# Substitutions in a minibinder against a Rap1a immunity protein

The target is a Rap1a immunity protein domain-containing protein from Hyphomicrobiales.

Target sequence: MLQVKTLALASLIALSATQGYAQSQPEPSPQMAEFFAFDREAQEAFIGNGINMIGVVASQTASDIARCMNSWYSADSESQREKHAEIIDAMRRLPQYQPAAIVLAVVEKHCGKFERDE

Starting binder: HLTKAEQKALKKRLLNEVLSEFDNPMIRVLKKREARGKGKPAPKKEQEEQQAEFDSIAQKWIEVARMP

Computed backbone of the complex, before any changes:
Amino acid sequence: MLQVKTLALASLIALSATQGYAQSQPEPSPQMAEFFAFDREAQEAFIGNGINMIGVVASQTASDIARCMNSWYSADSESQREKHAEIIDAMRRLPQYQPAAIVLAVVEKHCGKFERDE
Amino acid sequence: HLTKAEQKALKKRLLNEVLSEFDNPMIRVLKKREARGKGKPAPKKEQEEQQAEFDSIAQKWIEVARMP
Repeated sequence: MLQVKTLALASLIALSATQGYAQSQPEPSPQMAEFFAFDREAQEAFIGNGINMIGVVASQTASDIARCMNSWYSADSESQREKHAEIIDAMRRLPQYQPAAIVLAVVEKHCGKFERDE
Repeated sequence: HLTKAEQKALKKRLLNEVLSEFDNPMIRVLKKREARGKGKPAPKKEQEEQQAEFDSIAQKWIEVARMP
């Protein structure tokens, strides 16, 4: 019963901002805090390098994942920015995890898990 | 002597540990890039050291991923 639903319409924007900020947000991991301190260009470089390393590993260990990643993370820069945005949004929802863990989780969501039965 | 389930859990744990090794070197690289300024490349020796570090991480991951 901590929701404030009946406030005046004139304050709707301010109420929306306070409704989302109850102390349910997890604290960022140290590495995630460093990631969020970078500007967007550096954040996208971080993610791109992470995806590229995962792709190298997949090409040697899981060719079906590698093929999927090549299609999913195509060389088109606008498509790549969309994938970066999805990953950044996931990082903001899950800041308690390490950045590379979120990058991998999103890759696995789209392309399959690396030999794990979880 | 590990069961099949225990082998998979160990492999998952090792993969997560190798994955975590990526973050700190990447943060370091990007902080150095900020300090140097936009569009200025790292010295060649520094680029080679960075590449070797990431190659080592990728190789560790490949080895764990190939475990039975």

All structures here are generated by a model, and every effect on binding is predicted from them rather than measured.

## Step 1: lysine 31 to phenylalanine

Lys31, on the binder's first helix, forms a salt bridge with the target's Glu34 and lies against its Phe38. Binding after the change to phenylalanine is predicted to be much weaker, and the starting binder remains the working design. The variant has no reliable placement on the target. A ring might suit Phe38, but it cannot pair with Glu34, a loss that probably matters.

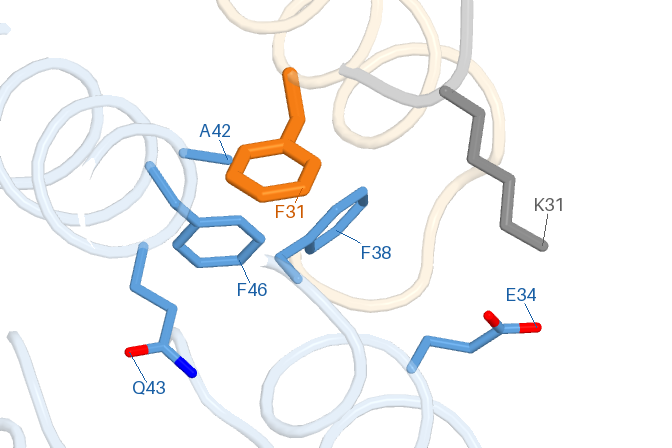
Binder lysine 31 to phenylalanine, superposed near target Glu34, Phe38 and Phe46, with the old side chain gray, the new one orange and target residues blue. These views use one predicted model apiece and draw its polar contacts as dashes; only those that persist from model to model count as bonds in the text.

## Step 2: arginine 66 to glutamine

Arg66, on the second helix, hydrogen-bonds to both the backbone and the side chain of the target's Gln60. In the event of its replacement by glutamine, predicted affinity falls sharply, so arginine stays. Gln66 only grazes the target's Gln60 and Thr61, and the binder's distant Lys8 loses its salt bridge to target Asp117. The shorter, neutral side chain seems unable to secure this end of the helix.

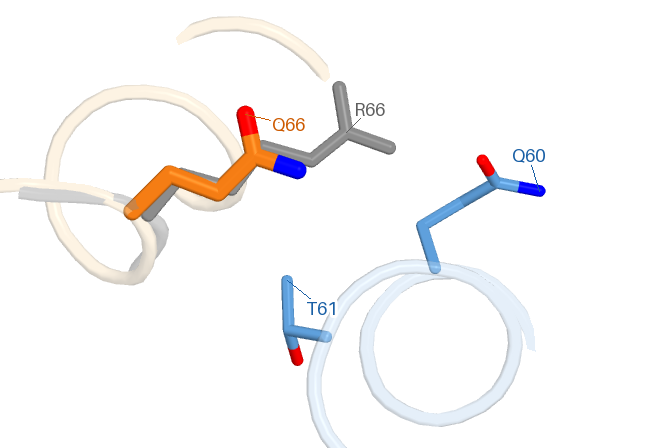
Binder arginine 66 to glutamine, beside target Gln60 and Thr61.

## Step 3: aspartate 23 to threonine, lysine 31 to glutamate

The binder's Asp23 sits among the target's Gln31, Phe46, Pro99 and Ala100, hydrogen-bonding to the Ala100 backbone, while Lys31 pairs with target Glu34. With threonine and glutamate in their places, the modelled hold on the target loosens greatly, and neither is kept. No dependable pose emerges. Glu31 could repel the target's Glu34, and Thr23 may miss the backbone bond, but the two effects cannot be separated.

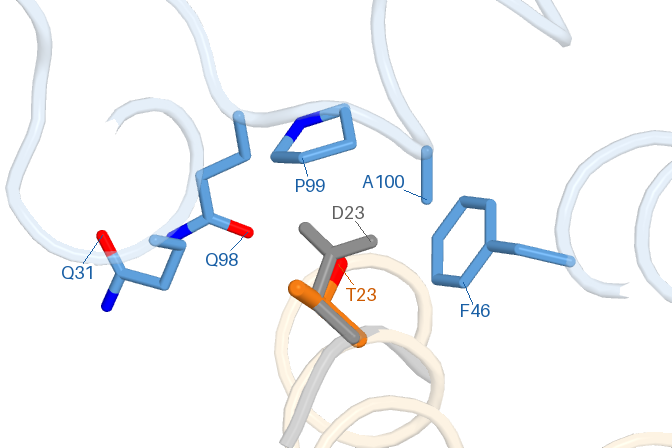
Binder aspartate 23 to threonine, near target Gln31, Phe46, Pro99 and Ala100.

## Step 4: arginine 13 to lysine, alanine 65 to valine

Arg13, on the first helix, has no lasting contact with the target, and Ala65, on the second, rests on target Thr61. Binding after these substitutions is predicted to be stronger, and both enter the working design.

Lys13 also stays clear of the target, whereas Val65 reaches its Phe114 as well as Thr61. The binder's Arg66 gives up its bond to the Gln60 side chain but keeps the one to the backbone. Added nonpolar packing by valine is a plausible cause of the gain, though neither substitution is tested alone.

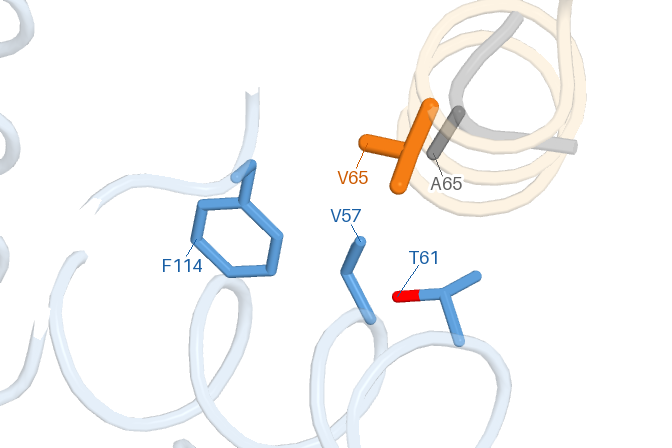
Binder alanine 65 to valine, near target Val57, Thr61 and Phe114.

## Step 5: lysine 32 to arginine

Lys32 lies on the first helix and makes no persistent contact with the target. In the event of a change to arginine, affinity will probably decrease a great deal, and lysine is retained. Arg32 makes no such contact either. The binder's Glu34 now meets target Phe38, and its Ala58 leaves target Met53, but these small shifts do not explain so large an effect.

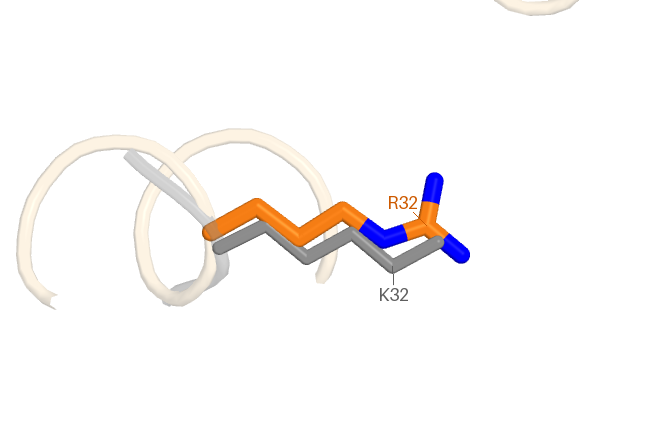
Binder lysine 32 to arginine, with no target residue near enough to draw.

## Step 6: lysine 38 to glutamine, isoleucine 62 to valine

Lys38, in a binder loop, forms a salt bridge with target Glu41, and Ile62, on the second helix, fits against target Val57, Gln60 and Thr61. With both substitutions, the binder's predicted hold loosens markedly, and the pair is set aside.

Gln38 offers Glu41 only a neutral hydrogen bond. Val62 keeps the same three partners, but the binder's Ile57 and Ala58 lose target Met53, and Asp23 loses target Phe46. The missing charge, the smaller side chain or both may be responsible.

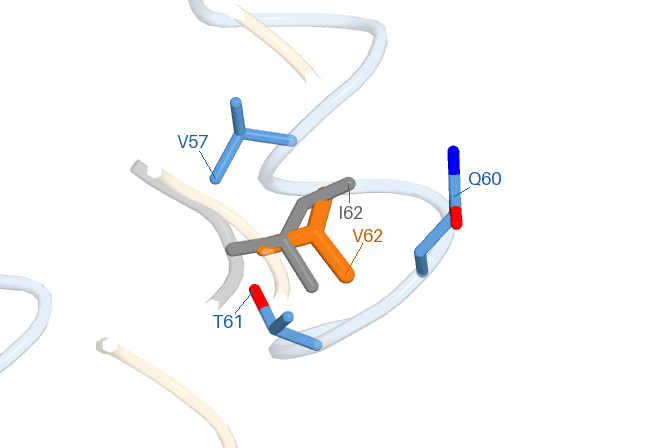
Binder isoleucine 62 to valine, beside target Val57, Gln60 and Thr61.

## Step 7: methionine 26 to asparagine, valine 65 to proline

The binder's Met26 covers target Phe46 and Asn49, and Val65 touches target Thr61 and Phe114. Binding after the change to asparagine and proline is expected to be far weaker, so the working design stands. The model finds no convincing arrangement for the complex. Either substitution could do this: asparagine is a short, polar partner for an aromatic ring, and proline tends to disrupt a helix.

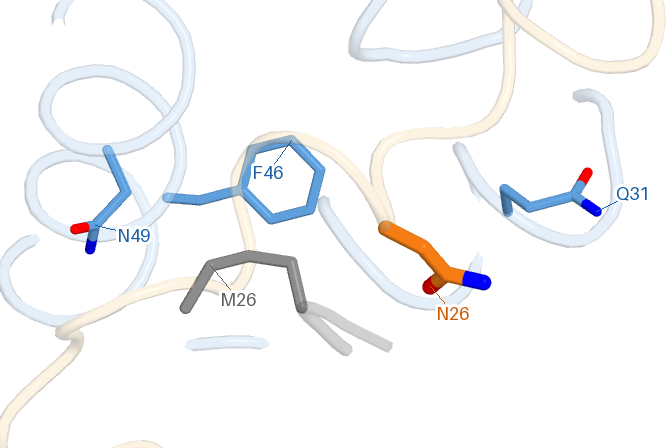
Binder methionine 26 to asparagine, superposed near target Gln31, Phe46 and Asn49.

## Step 8: lysine 8 to alanine, phenylalanine 22 to glutamine

On the first helix, Lys8 pairs with target Asp117, and Phe22 spreads over target Phe46, Asn49, Gly50, Met53 and Ala100. In the event of both substitutions, predicted affinity drops steeply, and neither is adopted. The variant's position on the target is uncertain. Putting a polar amide on this largely nonpolar patch is probably costly, although the loss of the lysine's charge may contribute.

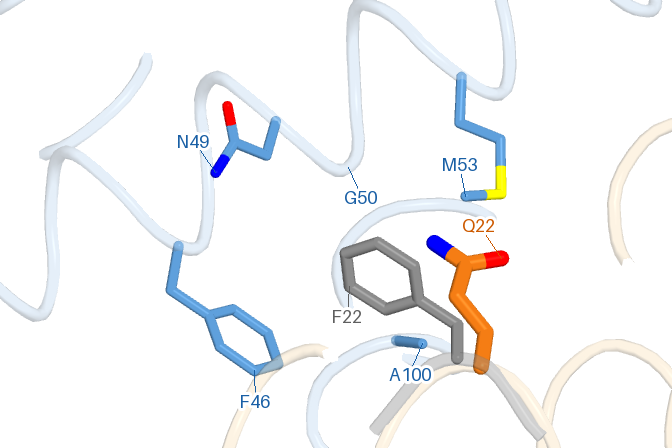
Binder phenylalanine 22 to glutamine, near target Phe46, Asn49, Gly50, Met53 and Ala100.

## Step 9: lysine 8 to serine, isoleucine 27 to tyrosine

The binder's Lys8 pairs with target Asp117, and Ile27 nestles against target Gln31, Glu34 and Phe38. With serine and tyrosine here, the computed hold loosens greatly, and both are discarded.

Ser8 merely brushes target Glu118. Tyr27 adds the target's Phe35 and Phe46 and a hydrogen bond to its Gln31 backbone, but the binder's Asp23 loses its packing against Phe46, Pro99 and Ala100. The ring may gain its contacts at a neighbor's expense, though the lost salt bridge could also account for the result.

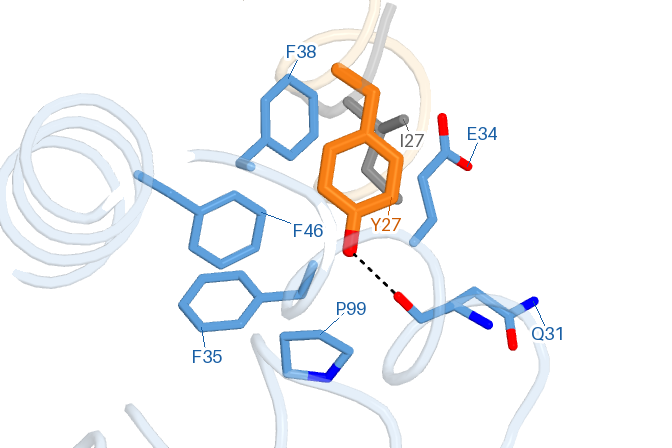
Binder isoleucine 27 to tyrosine, among target Gln31, Glu34, Phe35, Phe38 and Phe46.

## Step 10: phenylalanine 22 to isoleucine, leucine 30 to alanine

The binder's Phe22 spans the target surface from Phe46 to Met53 and Ala100, and Leu30 touches target Phe38 and Phe46. Binding after these substitutions is predicted to be weaker, and the working design is unchanged.

Ile22 retains only Met53 and Ala100, and Ala30 only Phe38. Both thus lose Phe46, as does the binder's Asp23. Uncovering this ring probably outweighs gains such as a new hydrogen bond from Asp23 to target Gln98.

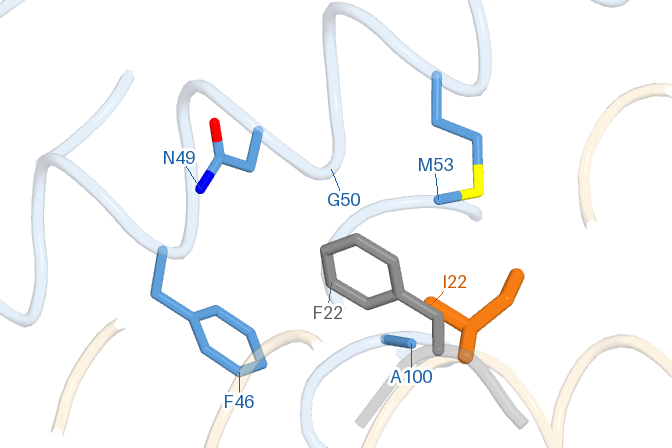
Binder phenylalanine 22 to isoleucine, near target Phe46, Asn49, Gly50, Met53 and Ala100.

## Step 11: arginine 66 to leucine

In the working design, Arg66 hydrogen-bonds to the backbone of target Gln60. In the event of a change to leucine, affinity will probably decrease sharply, so arginine stays. Leu66 leans on target Thr61, but its side chain cannot form hydrogen bonds, and the binder's Asp23 and Ala58 each lose a contact. Since glutamine also fares poorly, the position seems to need arginine's reach or charge, beyond simple polarity.

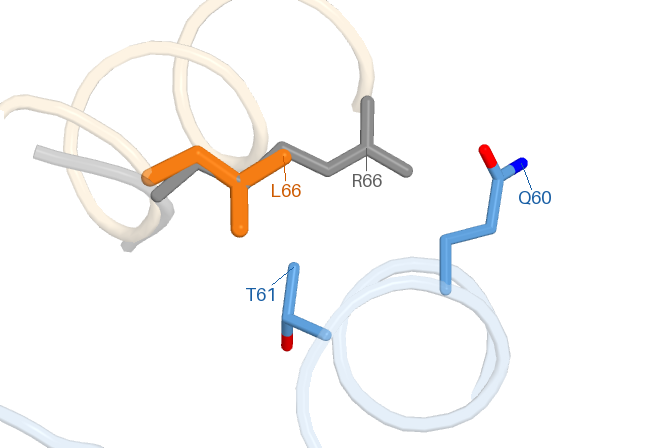
Binder arginine 66 to leucine, beside target Gln60 and Thr61.

## Step 12: phenylalanine 22 to histidine, lysine 31 to arginine

The binder's Phe22 lies on the patch around target Phe46 and Met53, and Lys31 engages target Glu34 and Phe38. With histidine and arginine, the predicted hold loosens considerably, and neither is carried forward.

His22 keeps Phe46 and Met53 and hydrogen-bonds to Asn49, but loses Gly50 and Ala100. Arg31 preserves the salt bridge without touching Phe38. Each substitution keeps a polar interaction while giving up packing, which suggests that nonpolar coverage matters at one or both sites.

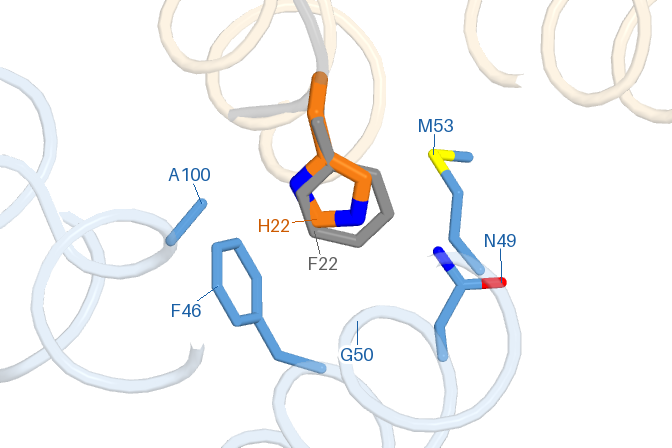
Binder phenylalanine 22 to histidine, near target Phe46, Asn49, Gly50, Met53 and Ala100.

## Step 13: tryptophan 61 to methionine

Trp61, on the second helix, presses against the target's Met53, Ile54 and Val57. Binding after the change to methionine is predicted to be stronger, and Met61 joins the working design.

Methionine keeps only Val57 of those partners. Elsewhere, the binder's Lys8 meets target Glu115, Lys12 pairs with target Glu108, and Asp23 hydrogen-bonds to target Gln98. A side chain smaller than tryptophan may let the binder settle more comfortably, even while touching less itself.

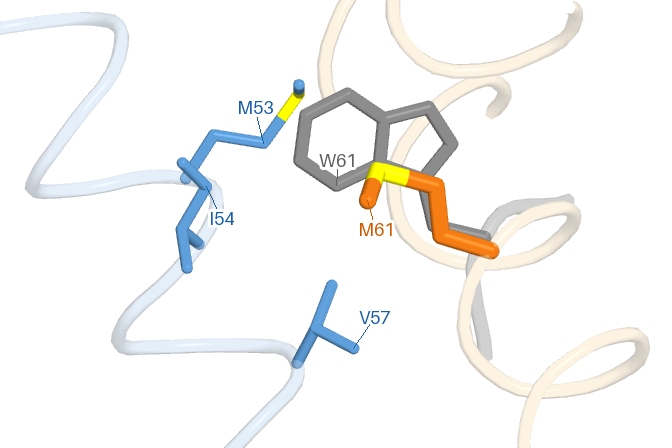
Binder tryptophan 61 to methionine, beside target Met53, Ile54 and Val57.

## Step 14: asparagine 24 to tyrosine, alanine 58 to tryptophan

Asn24, on the first helix, hydrogen-bonds to target Gln31, and Ala58, on the second, lies against target Met53. In the event of both substitutions, expected affinity falls greatly, and the pair is dropped. The model cannot place this variant with any assurance. Tryptophan may be too bulky where an alanine already reaches the target, and tyrosine may spoil the bond to Gln31.

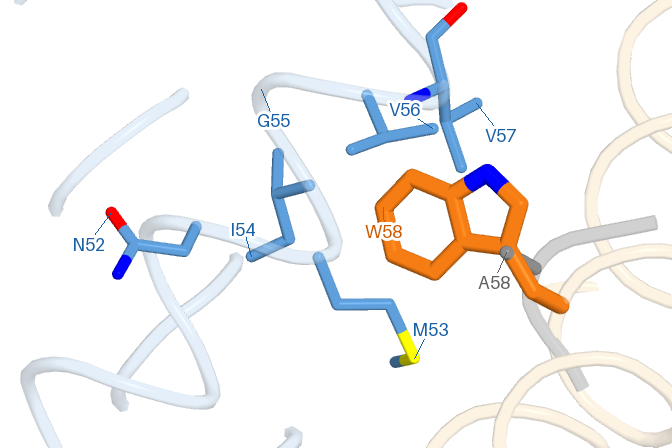
Binder alanine 58 to tryptophan, superposed near target Asn52, Met53, Val56 and Val57.

## Step 15: aspartate 23 to tryptophan, arginine 66 to glutamate

The binder's Asp23 now hydrogen-bonds to target Gln98 and the Ala100 backbone, and Arg66 to the target's Gln60 backbone. With tryptophan and glutamate, the modelled hold loosens sharply, so both original residues remain.

Trp23 lies against target Gln31, Glu34, Phe35, Phe46 and Pro99, apparently displacing the binder's Ile27 from the first two. Glu66 only rests on target Thr61. The hydrogen bonds at both positions vanish, and the new packing seems a poor exchange for them.

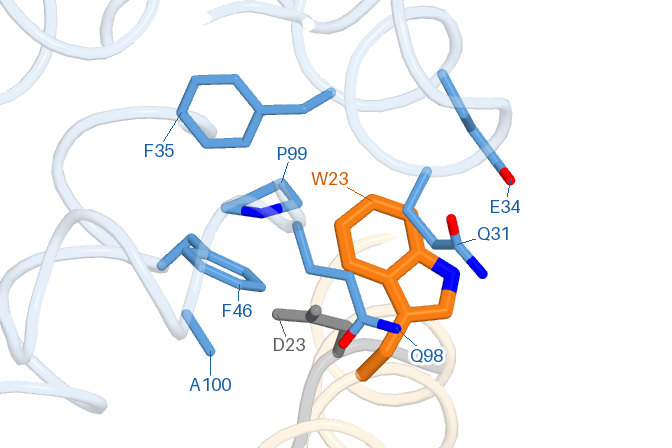
Binder aspartate 23 to tryptophan, among target Gln31, Glu34, Phe35, Phe46, Gln98 and Pro99.

## Step 16: histidine 1 to asparagine, proline 25 to phenylalanine

Neither His1, at the binder's flexible tip, nor Pro25, within its first helix, makes a lasting contact with the target. Binding after these substitutions is predicted to be stronger, and both pass into the working design.

The new residues also stay off the target, but others shift. The binder's Leu19 reaches target Ala101, Ser20 hydrogen-bonds to target Gln31, and Arg33 pairs with target Glu41, while Lys8, Lys11 and Lys12 lose their contacts with target Glu115 or Glu108. Removing proline may regularize the helix that carries much of the interface, although that substitution is not tested alone.

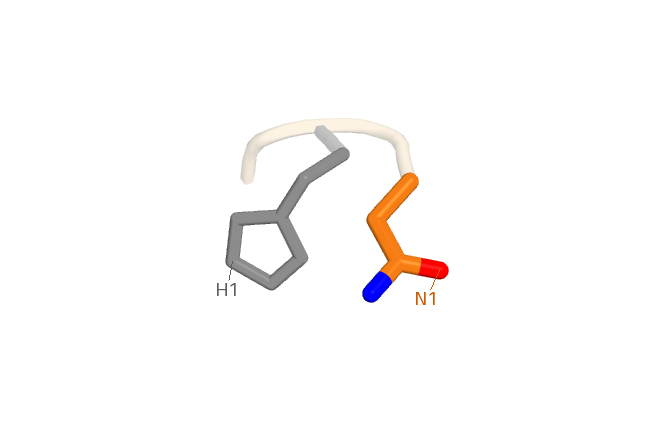
Binder histidine 1 to asparagine in superposed designs, with no target residue near enough to draw.

## Step 17: alanine 58 to methionine

The binder's Ala58 now only skims the target's Met53, Val56 and Val57. In the event of a change to methionine, affinity will probably stay about the same, and alanine is kept. Met58 settles onto Met53 and Val56, and packing grows at a few other binder positions. However, the binder's Phe54 loses target Asn52 and Ile62 loses target Thr61, so gains and losses appear to cancel.

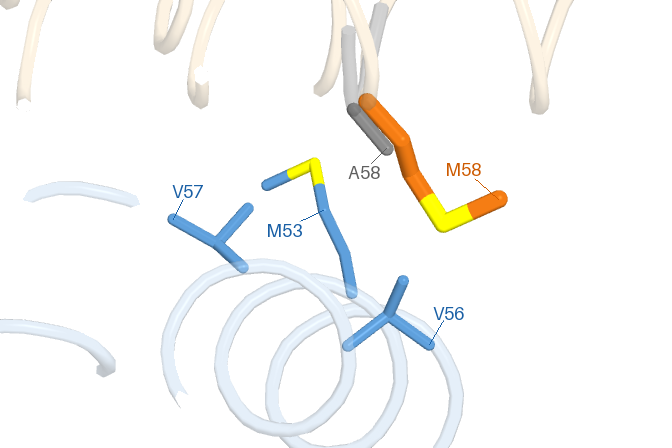
Binder alanine 58 to methionine, beside target Met53, Val56 and Val57.

## Step 18: methionine 61 to phenylalanine

The binder's Met61 now touches target Val57 and Leu104. With phenylalanine here, the predicted hold is essentially unchanged, and methionine stays. Phe61 adds target Met53 and Ile54, but again the binder's Phe54 and Ile62 lose Asn52 and Thr61. The site seems to accept either nonpolar side chain, with no reward for covering more of it.

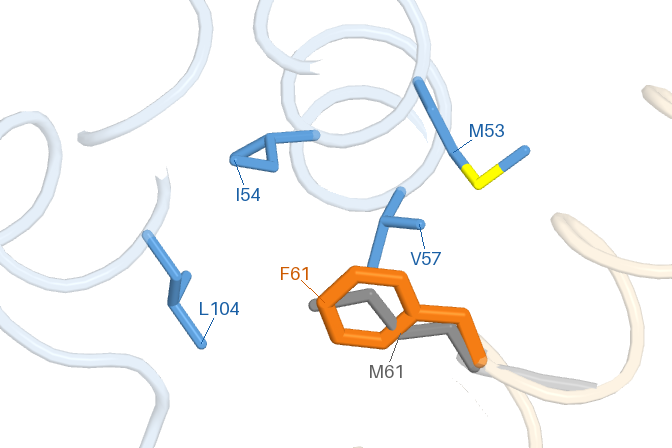
Binder methionine 61 to phenylalanine, beside target Met53, Ile54, Val57 and Leu104.

## The final design

The best design is the one reached in step 16, carrying Asn1, Lys13, Phe25, Met61 and Val65. It is predicted to bind far more strongly than the starting binder, with a confidently modelled interface.

Final sequence: NLTKAEQKALKKKLLNEVLSEFDNFMIRVLKKREARGKGKPAPKKEQEEQQAEFDSIAQKMIEVVRMP

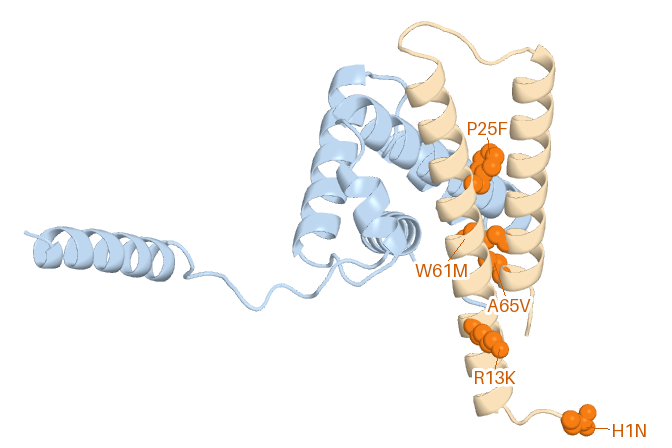
The final complex, with the target pale blue, the binder pale orange and the side chains that differ from the start as orange spheres.

## What this target wants from a binder

The predictions favor nonpolar coverage of the target's Phe38, Phe46, Met53, Ala100 and Leu104, supplied on the first helix by Leu19, Phe22, Met26, Ile27 and Leu30. They favor compact Asp23 bonding to the target's Ala100 backbone, with positive Lys31 and Arg33 facing target Glu34 and Glu41. Much of this evidence comes from paired substitutions, so individual contributions remain uncertain.

On the second helix, Phe54 and Ile57 cover target Met53, and the predictions favor moderate nonpolar side chains along target Val57, Thr61 and Phe114: methionine or phenylalanine at 61, isoleucine at 62 and valine at 65. Position 58 accepts alanine or methionine, and arginine at 66, reaching the target's Gln60 backbone, is preferred to every alternative tried.

The predictions disfavor polar or smaller replacements in the nonpolar core, loss of the positive charge at 31 or 66, tryptophan at 61, and probably proline within the helices or large rings at 23, 27 and 58. Additional contacts alone do not ensure better predicted binding, and even a conservative change off the interface, such as arginine at 32, can be costly.